# Substitutions in an antibody Fv against an OmpR/PhoB-type domain

The target was an OmpR/PhoB-type domain-containing protein from Massilia, represented by this sequence: MMGTMTRDERAGYTLSFADFDIEPRLRRLSRGGAVVRIGARAFDILWLLAEAPGQVLEHRYLLERAWAGRVVGEANLRVQIAALRRALDVEGVERYILNVPGRGYLLTAAVVRR

The starting antibody Fv, numbered sequentially along each chain, was: VH: EVQLVESGGGLVKPGGSLKLSCTASGFTFSSSYMSWVRQTPEKRLEWVAFIFPKGDLSYYPDTVKGRFTISRDNAENTLYLQMSSLKSEDTAIYYCARDRNDNFDYWGLGTTLTVSS VL: DIQMTQSPSSLSASLGGRVTITCKASQDIFKEIAWYQHKPGKGPRLLIHYASRLQPGIPSRFSGSGSGRDYSFSISNLEPEDVATYYCLQNIDSYSFGAGTKLELK

This is the structural model for those sequences.
């Protein structure tokens, strides 16, 4: 990450959906207070999705933002989506990350910023 | 009990148009993602359209993009597929499907479109 | 684009027997695969999602397994109502169906 952090990043806000909490300043995902371990790229993708809940984030956008503009293939994105789906899996009932055919992904849950 | 009932199929000449309907019951239609999936005469299944619960966003494969329009009327619990510039390759049985967690978990019985001279 | 290669295209088996159908994905699909049963005059029926998770109400004689690119679907103790065409579907990136397998009884 280059440059100065925004005021929101410095203040340490939380993005919450269902039982999950995302704390960008701490780069931490938790469920019901317990830390959920995911890789750095998976975290960045979840953060992007949670900042724009219900919006389709296209493959290209996710690749550019999560890999800092490096040229990487869509296979790398699929690895991270699979990791996120496993981390967010609640007994197979809800997936939260929806495949939008031919376009990208979105987070289906309502997100509360606090 | 989830039910999906398609209608509106028929025989159409190449270049023609047809609108399919699907009436839904047994679930909260207005909260559901919906798709159309077709079965070709060769018995292959192909996804052809996807729509958001509010009807504000829709997506298509390249094979039908620009010719097919998916839409919904949530007050009438009805899904639509408007098809235009029809080709012989569009001949198929068209199924309405509920798209939940990226799976087509309920399907209708299908309605047949035949595109022939 | 992810292609699903399903085999065999058709098979015959005896009542009470066991059959196995395979799907090979052109890329890793991370168990994001579903299996459908399709009988003439009816809509397809979702049997299994996420490679091995049975849908509610589906008999346990249906099973699925696999990882990476290689997936299998099996029916044990075959019954007459199992005569159908079976399809796999990948759903990690868009939708791609296998070509189908027609199951007949001897």
């Amino acid at each position: 990450m280059m440059g100065t952090m925004t005021r929101d990043e410095r203040a340490g806000y939380t993005l919450s959906f269902a039982d999950f909490d995302i704390e960008p300043r701490l780069r931490r995902l938790s469920r019901g207070g317990a830390v959920v371990r995911i890789g750095a790229r998976a975290f960045d993708i979840l953060w992007l999705l949670a900042e724009a809940p219900g919006q389709v984030l296209e493959h290209r956008y996710l690749l550019e933002r999560a890999w800092a503009g490096r040229v990487v293939g869509e296979a790398n994105l699929r690895v991270q989506i699979a990791a996120l789906r496993r981390a967010l899996d609640v007994e197979g009932v809800e997936r939260y990350i929806l495949n939008v055919p031919g376009r990208g992904y979105l987070l289906t849950a309502a997100v509360v910023r606090r | 009990e989830v039910q999906l009932v398609e209608s509106g199929g028929g025989l159409v000449k190449p270049g023609g148009s047809l609108k399919l309907s699907c009436t839904a019951s047994g679930f909260t239609f207005s909260s559901s993602y919906m798709s159309w999936v077709r079965q070709t005469p060769e018995k292959r299944l192909e996804w052809v359209a996807f729509i958001f619960p509010k009807g504000d966003l829709s997506y298509y494969p390249d094979t039908v993009k620009g010719r097919f329009t998916i839409s919904r009327d949530n007050a009438e619990n009805t899904l639509y597929l408007q098809m235009s510039s029809l080709k012989s390759e569009d001949t198929a049985i068209y199924y309405c499907a509920r798209d939940r967690n990226d799976n087509f978990d309920y399907w209708g019985l299908g309605t047949t479109l035949t595109v022939s001279s | 684009d992810i292609q699903m290669t399903q085999s065999p295209s058709s098979l015959s088996a005896s009542l009470g027997g066991r059959v196995t159908i395979t799907c090979k994905a052109s890329q890793d699909i991370f168990k994001e695969i579903a299996w459908y049963q399709h009988k003439p005059g009816k809509g397809p029926r979702l049997l299994i999602h996420y490679a091995s998770r049975l849908q509610p109400g589906i008999p346990s004689r249906f099973s699925g397994s696999g990882s990476g690119r290689d997936y299998s679907f099996s029916i044990s103790n075959l019954e007459p109502e199992d005569v159908a065409t079976y399809y796999c579907l990948q759903n990690i990136d868009s939708y791609s169906f296998g070509a189908g397998t027609k199951l007949e009884l001897k």

All structures were computer models, and every effect on binding was predicted from them rather than measured.

Round 1. The starting design served as the first reference and received heavy-chain F52->G + light-chain Y50->E. The phenylalanine had rested against target V56 and L106, while the tyrosine only grazed target R86 and R95. Predicted binding was essentially unchanged, and the reference was kept. Glycine made no lasting contact, and the glutamate sat near the like charge of target D89. However, heavy-chain Y33 now reached target L106, and heavy-chain F50 reached target L98 and V100. These neighbouring rings may have made up for the missing one by covering the same hydrophobic patch.

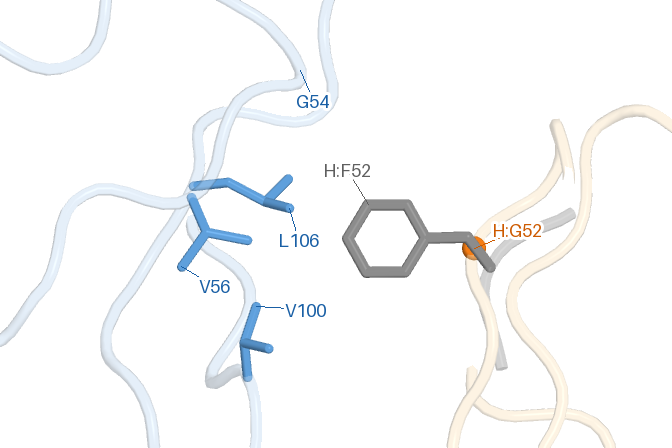
Heavy-chain F52->G beside target V56, V100 and L106, with the old side chain in gray, the new one in orange and target residues in blue. The close-ups each come from a single predicted structure, whose polar contacts are dashed; the description keeps to bonds found in a majority of the models.

Round 2. Light-chain F30->L replaced a CDR-L1 ring that lay against R78, V79 and A82 on a target helix. The variant was expected to be a weaker binder and was set aside. It could not be placed on the target with confidence, so its contacts were unknown. Leucine is hydrophobic but offers less surface than phenylalanine, which may have mattered in this particular sequence background.

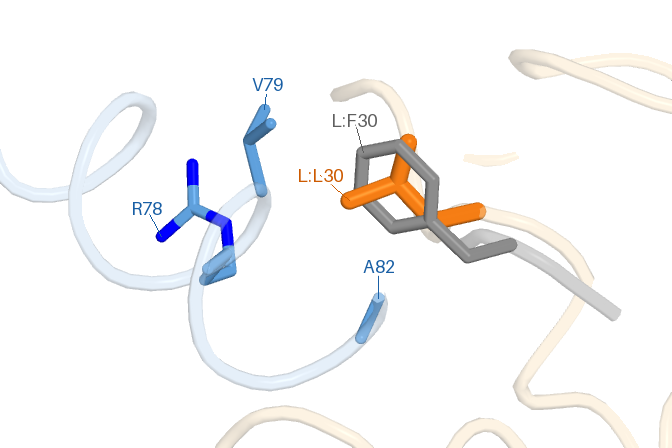
Light-chain F30->L with target R78, V79 and A82.

Round 3. The next pair was heavy-chain N101->D + light-chain Y95->L. The asparagine, in CDR-H3, had hydrogen-bonded to the backbone of target V93 and R95 and leaned on R95, and the tyrosine had touched target P101. The pair was predicted to leave binding about the same and was not adopted. Aspartate kept both interactions with target R95 and touched target E94, but lost the bond to V93. Leucine still met target P101, although heavy-chain F50 and light-chain S94 no longer did, and the backbone of light-chain N91 switched its hydrogen bond from target N99 to R85. Each replacement seemed to preserve much of the old residue's role.

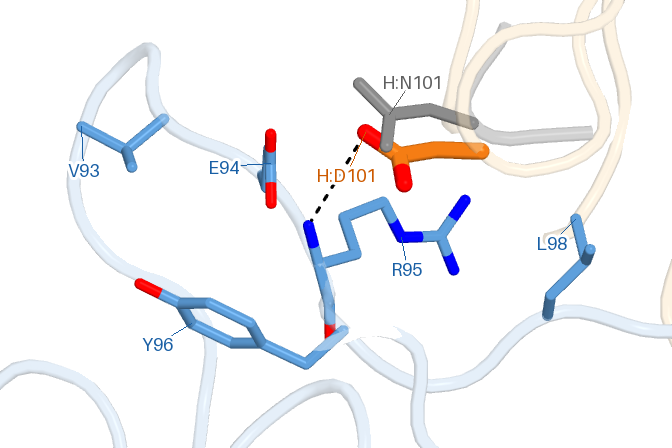
Heavy-chain N101->D near target V93, E94 and R95.

Round 4. Heavy-chain Y59->W + light-chain Y50->F exchanged two tyrosines for other aromatics. The first had contacted target V100 and R103, and the second had skimmed target R86 and R95. Together they were predicted to diminish binding, so the reference stood. Tryptophan kept the old contacts and added target V56, phenylalanine found no consistent partner, and light-chain N91 lost its backbone hydrogen bond to target N99. Wider hydrophobic contact thus did not guarantee a predicted gain, though the loss could not be assigned to either substitution.

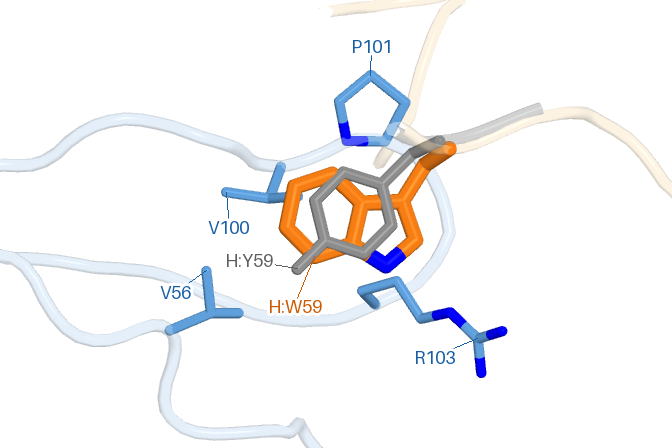
Heavy-chain Y59->W with target V56, V100, P101 and R103.

Round 5. Light-chain D93->L + S94->R altered adjacent CDR-L3 residues. The aspartate had formed a salt bridge with target R78 while lying near the like-charged target E74. The serine had touched target P101 and bonded through its backbone to target N99. This design was expected to be a much weaker binder and was dropped. No reliable bound arrangement emerged. Removing an acid and adding a base near an arginine-rich surface was plausibly unfavourable, but the two effects were not separated.

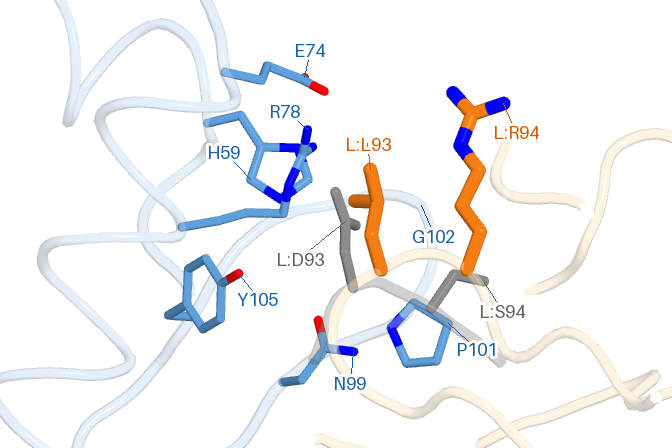
Light-chain D93->L + S94->R among target E74, R78, N99 and P101.

Round 6. Light-chain S94->I changed only the serine that had met target N99 and P101. It was predicted to diminish binding sharply, and the starting design remained the reference. The modelled complex was too uncertain to yield contacts. One possibility was that a nonpolar side chain, branched close to the backbone, fitted poorly where the loop approached the target.

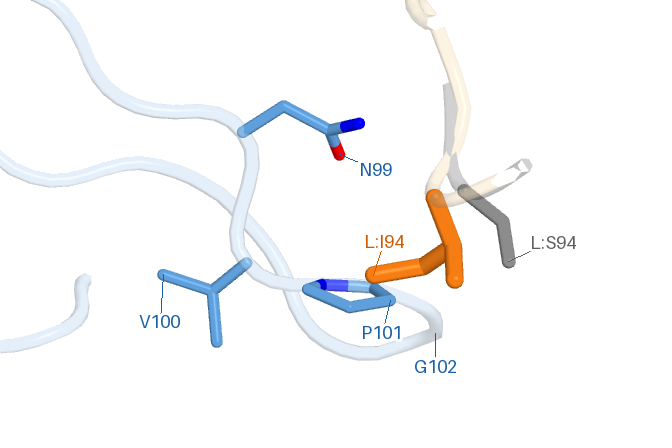
Light-chain S94->I, laid onto the earlier design's pose, with target N99, V100, P101 and G102.

Round 7. Light-chain S94->E put an acid in place of the same serine, beside target N99 and P101. The variant was expected to be a stronger binder and became the reference. Glutamate lay against target G102, and the backbone bond to target N99 passed to light-chain D93, which also gained a hydrogen bond to the backbone of G102. Heavy-chain N101 lost its bond to target V93. The benefit probably came from a better-seated CDR-L3. Negative charge may also have suited this basic surface, although the glutamate formed no salt bridge.

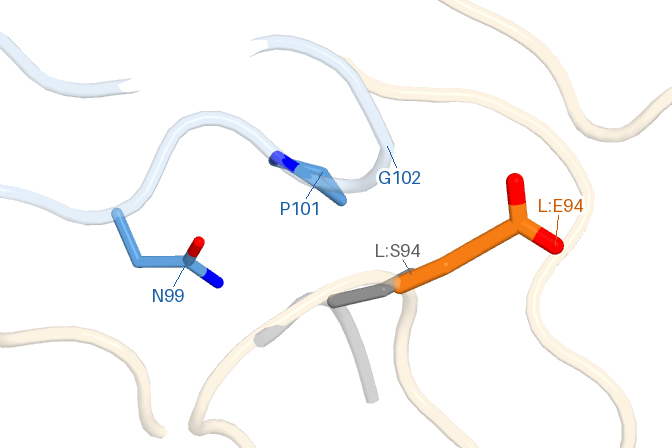
Light-chain S94->E next to target N99, P101 and G102.

Round 8. Heavy-chain D102->T + light-chain Q27->Y was built on the new reference. The CDR-H3 aspartate had formed a salt bridge with target R85, touched target N99 and bonded to its backbone. The glutamine had hydrogen-bonded to target R78. The combination was predicted to diminish binding and was not kept. Threonine preserved the N99 interactions without the salt bridge, and tyrosine only brushed R78. Light-chain I92 gained contact with target I81 and A82, but light-chain N91 traded target N99 for R85, and light-chain D93 lost its bond to target G102. The lost polar interactions likely outweighed the added packing.

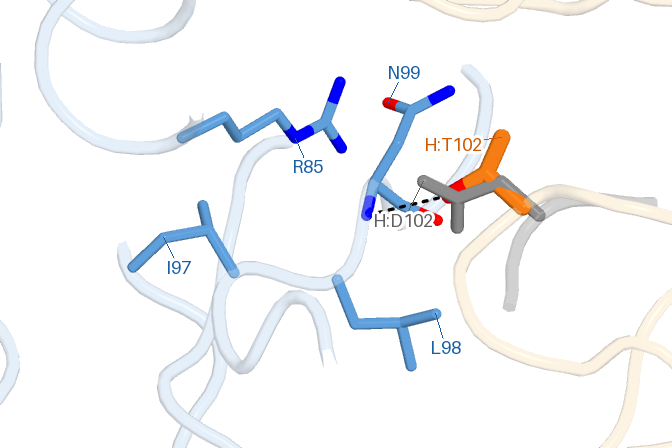
Heavy-chain D102->T with target R85, I97, L98 and N99.

Round 9. Light-chain I92->L moved a branch point in a CDR-L3 side chain that had pressed against target R78. The result was expected to be a far weaker binder, so isoleucine stayed. With no trustworthy placement of the variant, contacts could not explain the drop. Because the two residues match in size and are similarly hydrophobic, shape was the likely issue, either against the target or within the loop.

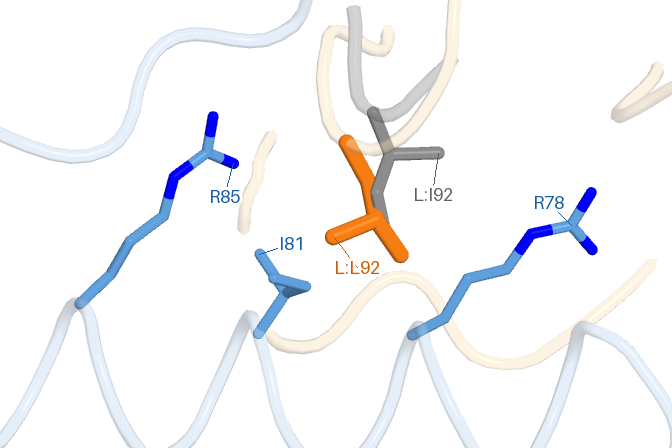
Light-chain I92->L beside target R78, I81 and R85.

Round 10. Heavy-chain D102->Y + light-chain E94->D replaced the partner of target R85 and N99 and shortened the acid lying on target G102. These substitutions were predicted to diminish binding greatly and were discarded. The modelling settled on no dependable complex. A bulky, neutral tyrosine could not have kept the salt bridge, and the shorter acid might have seated CDR-L3 differently, so either or both could have been responsible.

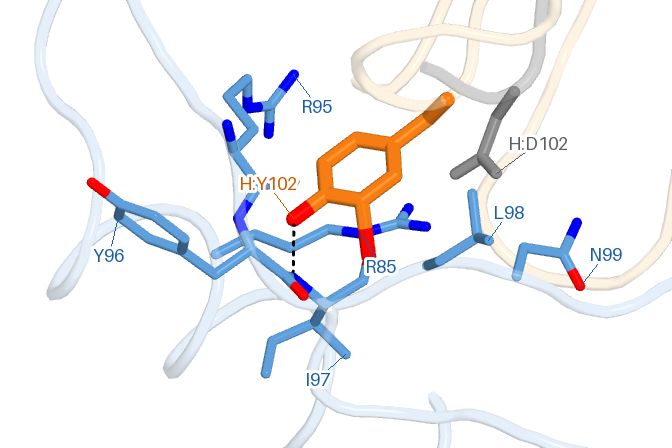
Heavy-chain D102->Y among target R85, R95, L98 and N99.

Round 11. Light-chain Q27->Y + D93->L changed two polar partners of target R78, which had supplied a hydrogen bond and a salt bridge respectively. The aspartate had also bonded to target N99 and G102. A much weaker binder was expected, and the reference held. Both new side chains lay against R78, and leucine kept the backbone bond to N99 but lost the bond to G102. Heavy-chain N101 regained its bond to target V93. Packing around the arginine appeared to be a poor substitute for pairing with its charge, even with the like charge near target E74 removed.

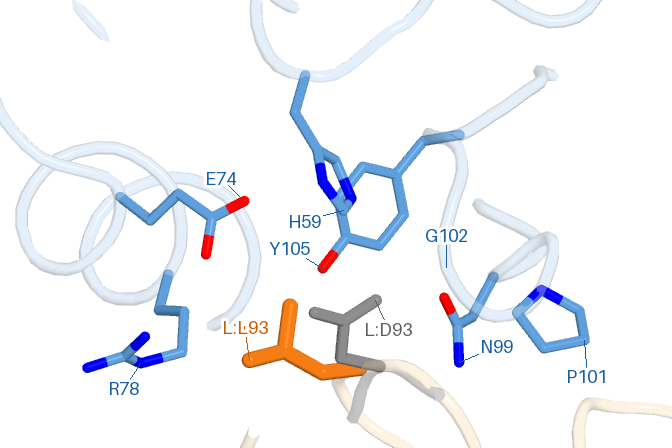
Light-chain D93->L with target E74, R78, N99 and G102.

Round 12. Heavy-chain D102->T was made alone, replacing the aspartate that engaged target R85 and N99. It was predicted to diminish binding severely and was rejected. Threonine touched target L98 and N99 but made neither the salt bridge nor the hydrogen bond. Light-chain N91 and D93 also lost their bonds to target N99 and G102, respectively. New links from heavy-chain R100 and N101 to target E94 did not compensate. This suggested that the aspartate anchored the interface, and that light-chain Q27->Y had, if anything, softened its loss in round 8.

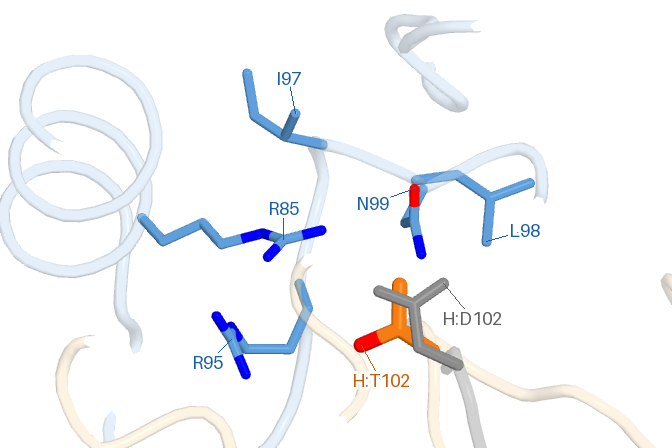
Heavy-chain D102->T near target R85, R95, L98 and N99.

Round 13. In heavy-chain L57->M + light-chain Y95->D, the old leucine had scarcely reached target V56, whereas the tyrosine had rested on target P101. The variant was expected to be a far weaker binder and went no further. Methionine remained marginal, aspartate hardly met the proline, and light-chain D93 lost its bond to target G102. Contacts did appear elsewhere, including a salt bridge between heavy-chain R100 and target E94. Since leucine at light-chain position 95 had been tolerated in round 3, losing nonpolar cover for the proline was a plausible cause, though it was not tested alone.

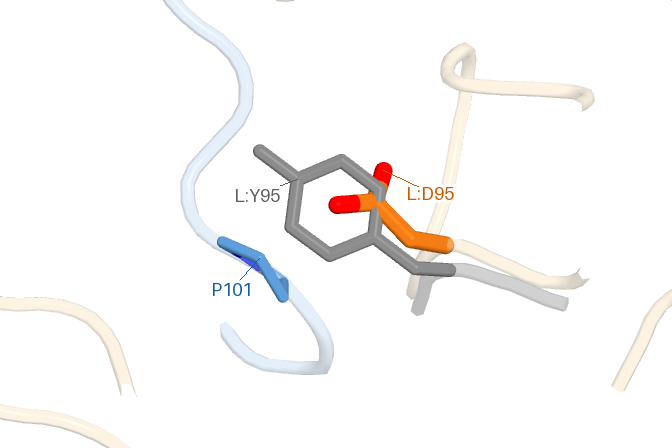
Light-chain Y95->D beside target P101.

Round 14. Heavy-chain Y33->F + light-chain F30->L removed a hydroxyl from the CDR-H1 ring on target L98 and trimmed the side chain on target R78, V79 and A82. The pair was predicted to diminish binding steeply, leaving the reference unchanged. The bound geometry was too doubtful to interpret. The direction agreed with round 2, but the share of each substitution was unknown.

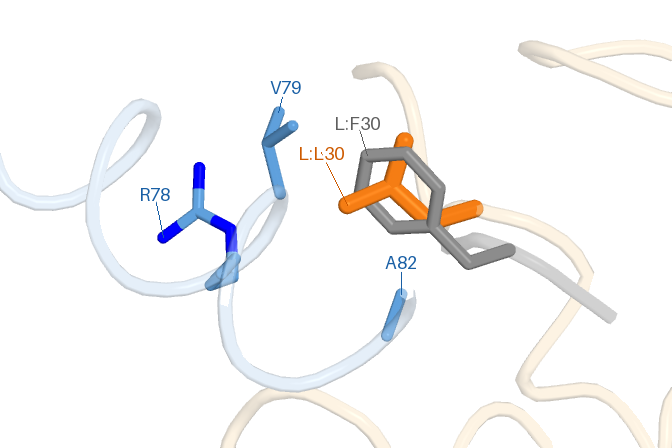
Light-chain F30->L alongside target R78, V79 and A82.

Round 15. Heavy-chain D99->N + R100->Y neutralized two CDR-H3 residues, neither of which had a persistent target contact in the reference. The pair was predicted to boost binding, and this design became the reference. Asparagine stayed clear of the target and tyrosine only grazed target V93, so direct contacts did not explain the gain. The substitutions may have favoured a loop shape that presented heavy-chain N101 and D102 well.

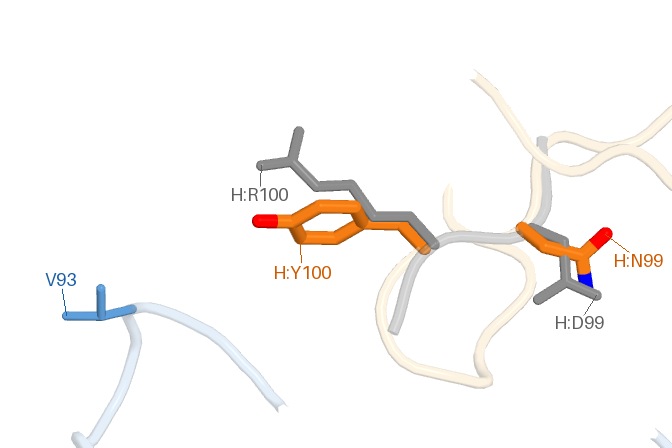
Heavy-chain D99->N + R100->Y with target V93.

Round 16. Heavy-chain Y33->F + light-chain F30->L was applied to the reference carrying the altered CDR-H3. As before, the tyrosine had touched target L98, and the phenylalanine target R78, V79 and A82. This time the variant was expected to be a stronger binder, and it was adopted. Both new residues kept those contacts, while heavy-chain D102 gained a salt bridge with target R95 and contact with L98. The contrast with round 14 showed that the predicted effect depended on the CDR-H3 sequence, perhaps because the altered loop let the smaller side chains bring the aspartate into a better position.

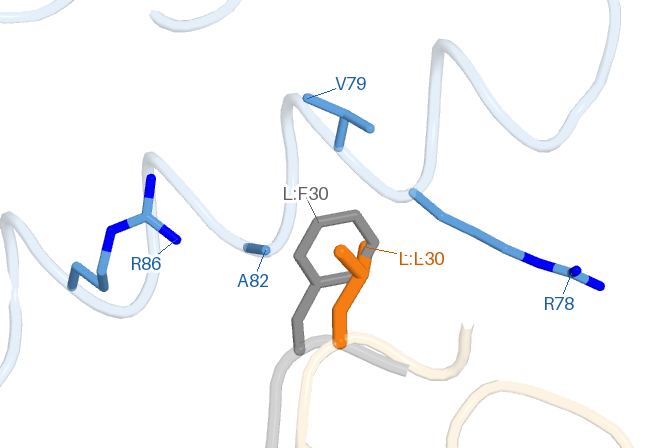
Light-chain F30->L with target R78, V79, A82 and R86.

The best design overall came from round 16 and was expected to be a much stronger binder than the start, with a confidently modelled interface. It carried heavy-chain Y33->F + D99->N + R100->Y and light-chain F30->L + S94->E.

Its sequence was: VH: EVQLVESGGGLVKPGGSLKLSCTASGFTFSSSFMSWVRQTPEKRLEWVAFIFPKGDLSYYPDTVKGRFTISRDNAENTLYLQMSSLKSEDTAIYYCARNYNDNFDYWGLGTTLTVSS VL: DIQMTQSPSSLSASLGGRVTITCKASQDILKEIAWYQHKPGKGPRLLIHYASRLQPGIPSRFSGSGSGRDYSFSISNLEPEDVATYYCLQNIDEYSFGAGTKLELK

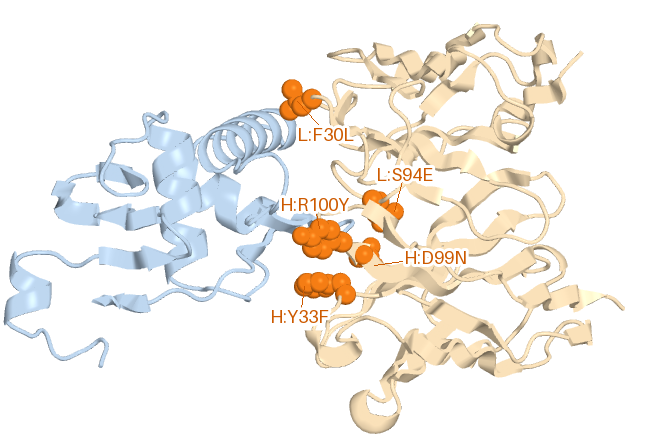
The whole final complex, with the target in pale blue, the binder in pale orange and the side chains that differ from the start as orange spheres.

Against this target, the predictions favoured acidic side chains facing its arginines. Heavy-chain D102 and light-chain E32 paired with target R85 and R95, and light-chain D93 paired with target R78, supported by a hydrogen bond from light-chain Q27. Light-chain R53 supplied the opposite pairing with target D89. Hydrogen bonds tied CDR-H3 and CDR-L3 to the stretch from target V93 to G102, and glutamate was the preferred residue of those tried at light-chain position 94.

Around these polar anchors, the predictions favoured nonpolar or aromatic cover. Light-chain I92 and L30 lay on the helix bearing target R78. Light-chain Y95 and heavy-chain W47 and F50 surrounded target P101, and heavy-chain F33, F52 and Y59 covered the patch formed by target V56, L98, V100 and L106, although F52 appeared dispensable.

The predictions disfavoured replacing heavy-chain D102, or placing leucine at light-chain position 92 or isoleucine at 94. Pairs that removed light-chain D93 or put an acid at light-chain position 95 also fared poorly. Heavy-chain F33 with light-chain L30 was favoured only once heavy-chain N99 and Y100 were present, so those four substitutions were best treated as a set.